Engineer: The target is a VOC family protein from Sporosarcina: MLFEKIDTVFIPVRNLDSALHFYVDVLGGTPGWKDDNGVYQAVTFGDTSVTLCTNQHEHEQQTNRSLFSLYTASIVEAQAYLTSHGTDVSNIMEDGAKYLIAQDPDGNRIEVCSY

The starting antibody Fv, numbered sequentially along each chain, is: VH: DVQLQESGPSLVKPSQTLSLTCSVTGDSITYNAWSWIRKFPGNRLEYMGYVNTSGNTRYNPSLKSRISITRDTSKNQYYLDLNSVTTEDTATYYCANLPGEYWGQGTLVTVSA VL: DIVLTQSPATLSVTPGNSVSLSCRASQSDDTVIHWYQQKSHESPRLLIKFTSKLNSGIPSRFSGSGSGTDFTLSINSVETEDFGMYFCQQVNINSYTFGGGTKLEIK

The two are predicted to dock like this:
């Protein structure tokens, strides 16, 4: 297979410290690679990662679509957990699978699902 | 270590506004949700509301017309304003983070003429 | 609105025995329960979060279980320091209601 895996998802952020608090302290990701200038910071979730970036498309429009989806075994617990950490989250919705939408500190939409 | 401390008057007259301050040390209030809870005589707890990391609030519906929770991130403080108090608002008021891992010591507020 | 009914209102127990405290929700909404202990003249202390997860620093003799409408706090081998008030709290994005409490006292 010429294309072996998804390497990362780039997440535009305005403030790296706030973003790291969300992706590491709240979501439980593991900090990984970062560049010498502090522009890029990878955060690993299991076998995949996201990469926070501070200088990418600062004026990019917020969309109604999620940048990626996180799987959880308990969507109810995930909603309560995120709310308890001050995250803006939606009610639990169902369309085949149960899911909710969370927002990171920069308003990036992230789906959380259970199936 | 995160520490919370309530401050404000211990006596408020009926029809006035009860105003309390919670001072937070050991963490930035911008990274968590922060709540107010009160304990009535007779050991009944009532959740009053919270403010989240975006500054959005959610209030107990029984209080929605009278309650306001605000914050000042530069002072690392958040506030409770409860309007039009009656003697039924006499309680010990606590500030806490939303999941209830950290609580202030509580402050007794008596509403009486 | 969801009402949380805790039972019994008072539970007398001899130290060393085990007890279970009940918290029942009036309807089954997608929710989890936190459990708190409050001793006289102290602030509430979080024991169990998200129905079954022991909070940091809480002795392992405490455990939580349940789903739907029925939730339980269990204390294995009650110690004298465990006497006091116990509250459950619904944790749902739309409601953070407390139960009325159970007083655990020495028999």

All structures and binding effects here are predicted, not measured.

What does T to S at position 53 in VH do?

Analyst: It is predicted to boost binding, and becomes the reference. Serine keeps this CDR-H2 residue's packing and hydrogen bonds with target G86. VH N32 and A33 gain backbone hydrogen bonds to target H85 and S84, so removing the methyl may let the loops settle closer.

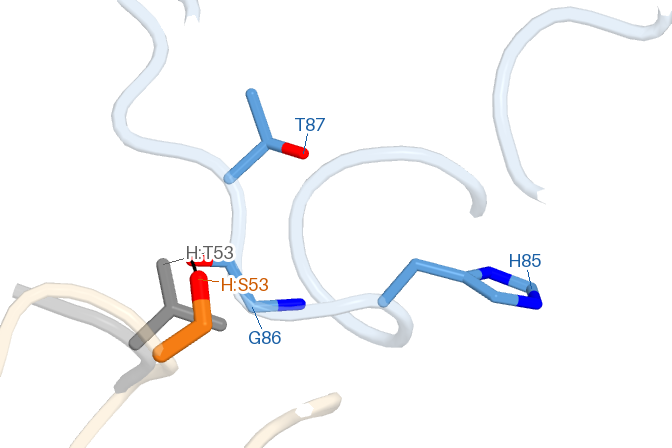
VH T to S at position 53 beside target H85, G86 and T87, with the old side chain gray, the new orange and the target blue. The close-ups each come from a single predicted structure, whose polar contacts are dashed; some don't hold up in repeat predictions, and the text doesn't count them.

Engineer: And N to E at position 32 in VH?

Analyst: That is a poorer predicted binder. Asparagine packs against target H85 and bonds to its backbone, whereas glutamate only grazes the area. VH A33 also loses its bond to target S84. A longer, charged side chain probably fits this spot badly.

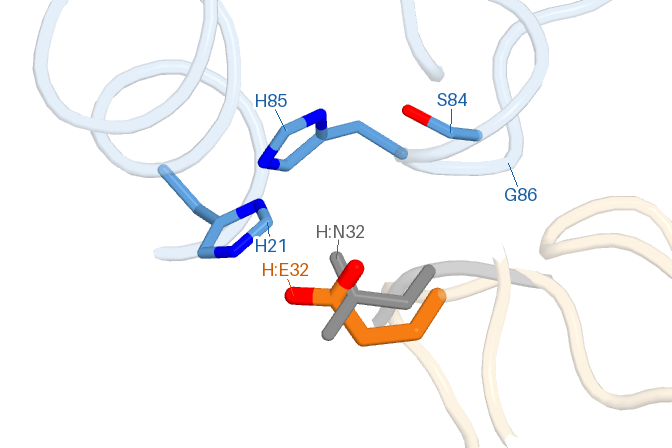
VH N to E at position 32, with target H21, S84, H85 and G86.

Engineer: What about V to P at position 32 in VL?

Analyst: It is predicted to diminish binding. Valine in CDR-L1 rests against target V76, a hydrophobic pairing that proline largely gives up.

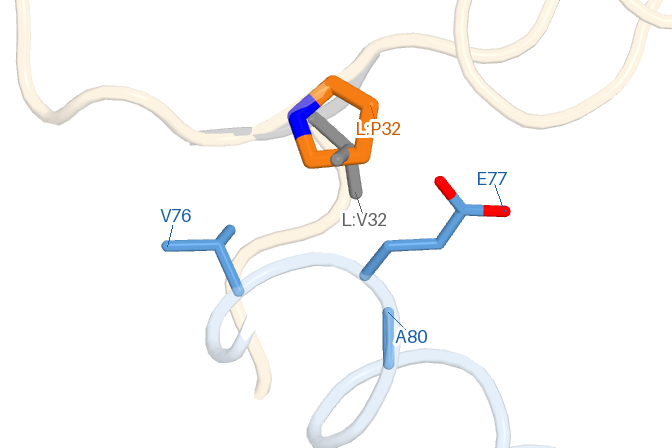
VL V to P at position 32, with target V76, E77 and A80.

Engineer: Suppose VH takes Y to D at position 50, S to R at 54 and L to D at 98, while VL takes F to I at 50.

Analyst: The set is predicted to be highly damaging, with no reliable binding arrangement. In the reference, VH Y50 and L98 cover target T83, and VL F50 lies against target E77, A80 and Y81. Aspartates would plausibly suit that helix face poorly, but no single change can be blamed.

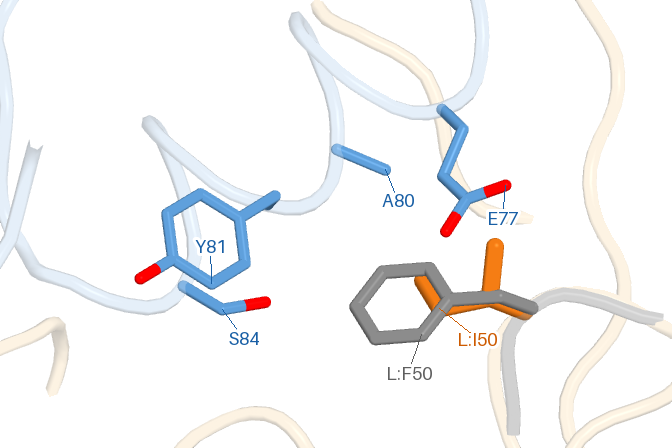
VL F to I at position 50, laid onto the reference pose, with target E77, A80, Y81 and S84.

Engineer: How about VH N to E at position 32, S to R at 54 and L to P at 98, with VL N to K at 94?

Analyst: This is a much poorer predicted binder. VH R54 forms a salt bridge with target D88, but backbone bonds to target S84, H85 and G86 disappear. VH P98 scarcely reaches the helix, and VL K94 drops asparagine's hydrogen bond to target N91.

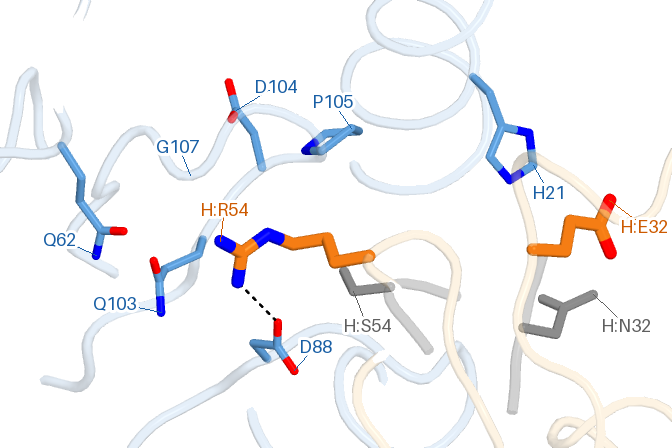
VH S to R at position 54 and N to E at 32, with target residues including H21, D88 and P105.

Engineer: What happens with N to K at position 52 in VH?

Analyst: Predicted binding diminishes. Lysine turns a hydrogen bond with target D88 into a salt bridge, yet VH N32 and S53 lose their backbone pairing with target H85 and G86. Its length may disturb the close fit.

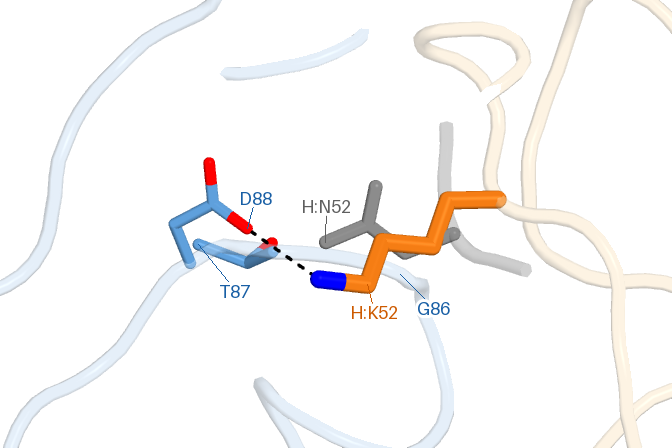
VH N to K at position 52, with target G86, T87 and D88.

Engineer: And S to P at position 53 in VH, with K to Q at 53 in VL?

Analyst: The pair is predicted to be tolerated, with no clear gain, so the reference stays. Proline, lacking a backbone NH, leaves target G86 for P105, and glutamine loses the salt bridge to target E77. The pose shifts, and new VH Y31 contacts with target D17 and S18 may compensate.

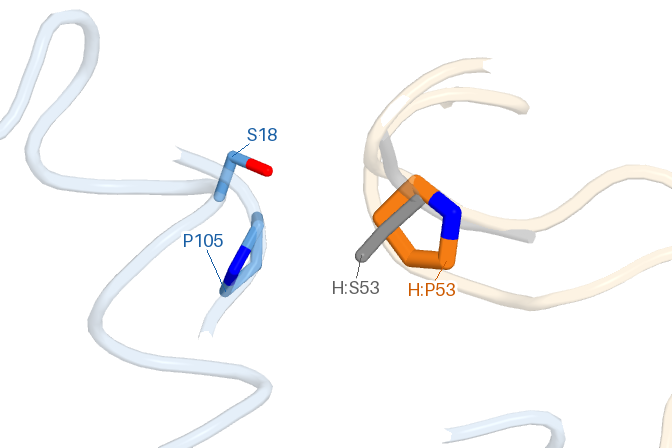
VH S to P at position 53, the old binder laid onto the new pose, with target S18 and P105.

Engineer: What does N to Y at position 56 in VH give?

Analyst: A far poorer predicted binder, without a dependable pose. Asparagine hydrogen-bonds to target D88, and a bulky ring probably cannot reproduce that geometry.

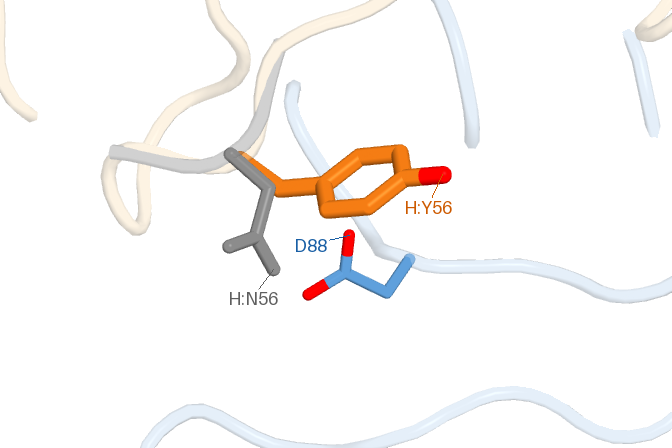
VH N to Y at position 56, laid onto the reference pose, with target D88.

Engineer: And L to P at position 98 in VH alone?

Analyst: It is predicted to diminish binding sharply. Leucine in CDR-H3 covers target T83 and S84, while proline merely brushes S84. The pose shifts and backbone bonds to target S84 and H85 go, suggesting that leucine helps seat the neighboring loop.

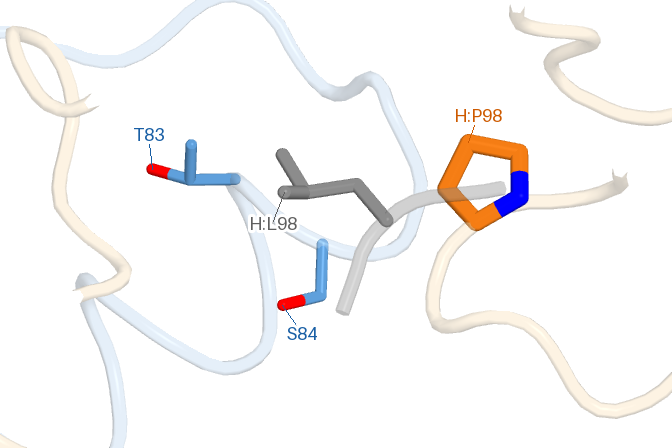
VH L to P at position 98, with target T83 and S84.

Engineer: Consider VH Y to D at position 31 and A to V at 33, plus VL D to S at 30 and N to L at 94.

Analyst: Together they are predicted to be severely damaging, and no trustworthy pose emerges. The original residues provide, respectively, packing against target H21, a backbone bond to S84, a salt bridge to K98 and a hydrogen bond to N91. Which loss matters most is unclear.

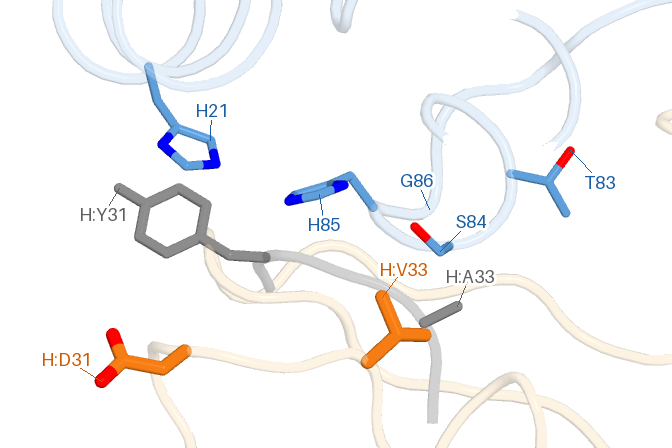
VH A to V at position 33 and Y to D at 31, with target H21 and T83 through G86.

Engineer: What about V to N at position 32 in VL?

Analyst: It is a poorer predicted binder. Polar asparagine makes only glancing contact with target V76, and VL F50 loses its contact with target Y81. As with proline, valine's snug fit seems hard to replace.

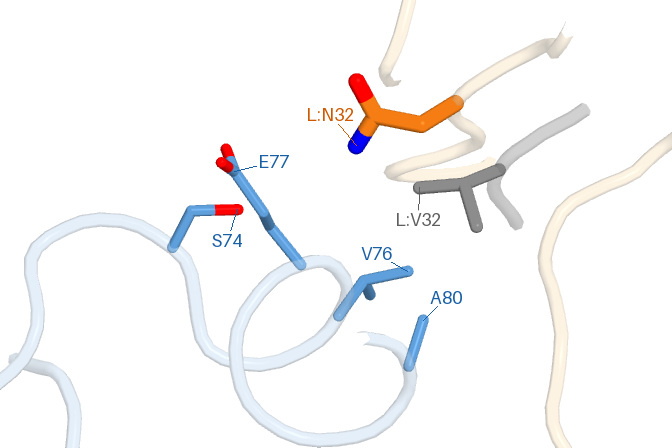
VL V to N at position 32, with target S74, V76, E77 and A80.

Engineer: And S to G at position 54 in VH?

Analyst: That is predicted to diminish binding. Glycine has no hydroxyl, so the hydrogen bond to target D88 vanishes with little to replace it.

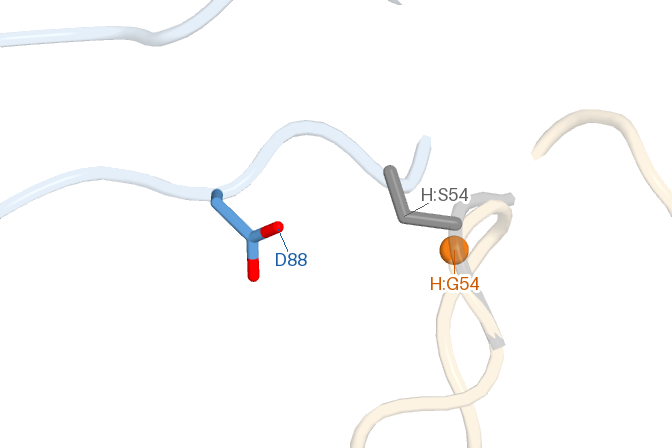
VH S to G at position 54, with target D88.

Engineer: What if VH takes N to G at position 32 and S to Y at 54?

Analyst: The pair is predicted to be advantageous, and becomes the reference. Tyrosine trades serine's bond to target D88 for packing across T87, D88 and Q103 through P105, plus a hydrogen bond to the Q103 backbone. Glycine only skims target H85. The broader contact may help, but neither change is isolated.

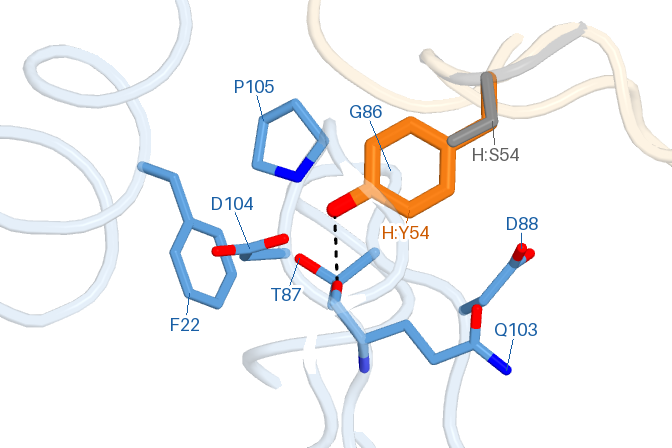
VH S to Y at position 54, with target residues including T87, D88, Q103 and P105.

Engineer: From there, what about VH S to L at position 28, Y to R at 31, Y to S at 54 and P to A at 99?

Analyst: This is a better predicted binder and the new reference. VH S54 regains its bond to target D88, and R31 packs against target H21 as tyrosine did. VH L28 makes no stable contact, and A99 very little. VH L98 gains packing with target T83, and VL V32 with target V76, though contacts with target N91 go. The contacts do not single out a cause.

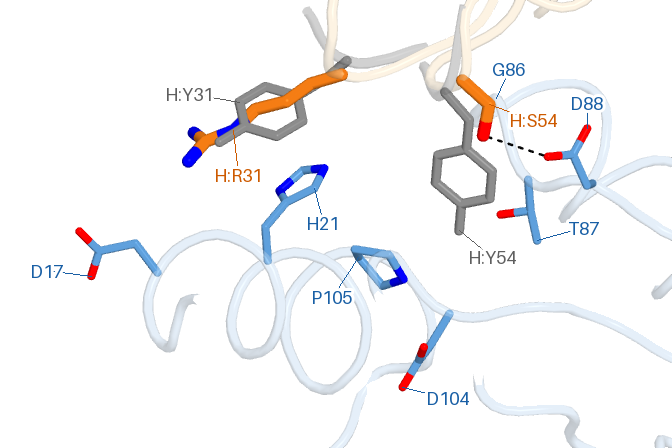
VH Y to S at position 54 and Y to R at 31, with target residues including H21, D88 and P105.

Engineer: And N to Y at position 56 in VH, with V to I at 32 in VL?

Analyst: They are predicted to diminish binding, so the reference stands. The antibody adopts a different pose, with tyrosine leaving target D88 for V24 and P31, and isoleucine losing target V76.

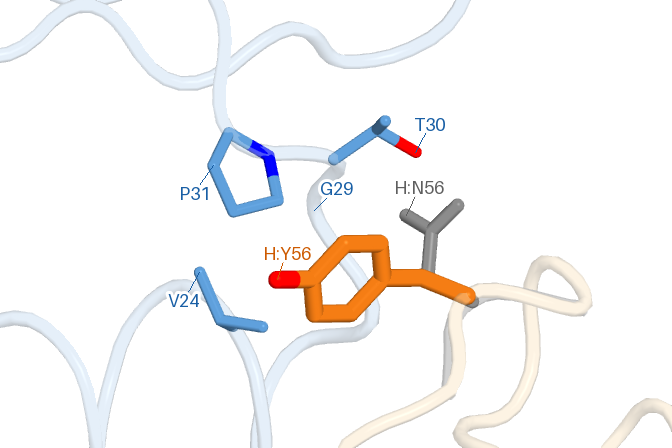
VH N to Y at position 56, the old binder laid onto the new pose, with target V24 and P31.

Engineer: Which design is best overall?

Analyst: The one with VH L28, R31, G32, S53 and A99, a far better predicted binder than the start: VH: DVQLQESGPSLVKPSQTLSLTCSVTGDLITRGAWSWIRKFPGNRLEYMGYVNSSGNTRYNPSLKSRISITRDTSKNQYYLDLNSVTTEDTATYYCANLAGEYWGQGTLVTVSA VL: DIVLTQSPATLSVTPGNSVSLSCRASQSDDTVIHWYQQKSHESPRLLIKFTSKLNSGIPSRFSGSGSGTDFTLSINSVETEDFGMYFCQQVNINSYTFGGGTKLEIK

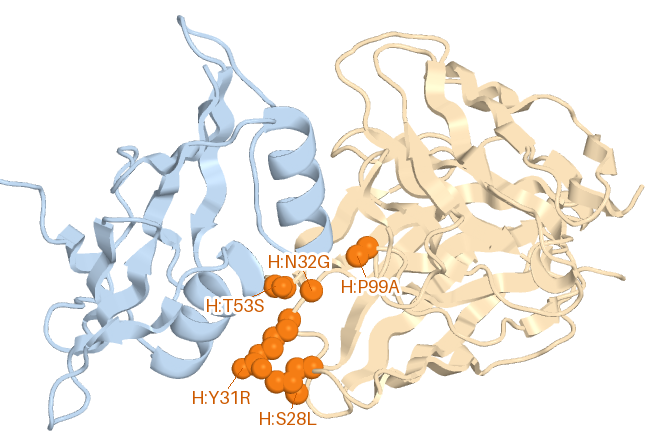
The final complex, target pale blue and binder pale orange, with side chains that differ from the start as orange spheres.

Engineer: What does this target want from a binder?

Analyst: The predictions favor close backbone pairing with target H85 and G86, made in the best design by small VH G32 and S53. Target D88 suits compact, neutral hydrogen-bonding partners: VH N52, S54 and N56, although tyrosine at 54 also appears in an improved design.

Along the helix, they favor hydrophobic and aromatic packing: VH Y50 and L98 at target T83, VL V32 at target V76, and VL F50 at target A80 and Y81. VL K53 and D30 add salt bridges to target E77 and K98, though the first is lost in a tolerated pair.

They disfavor glutamate at VH 32, lysine at VH 52, glycine at VH 54, tyrosine at VH 56, and proline at VH 98, along with proline or asparagine at VL 32. A new salt bridge to target D88 does not appear worth losing the backbone fit beside it.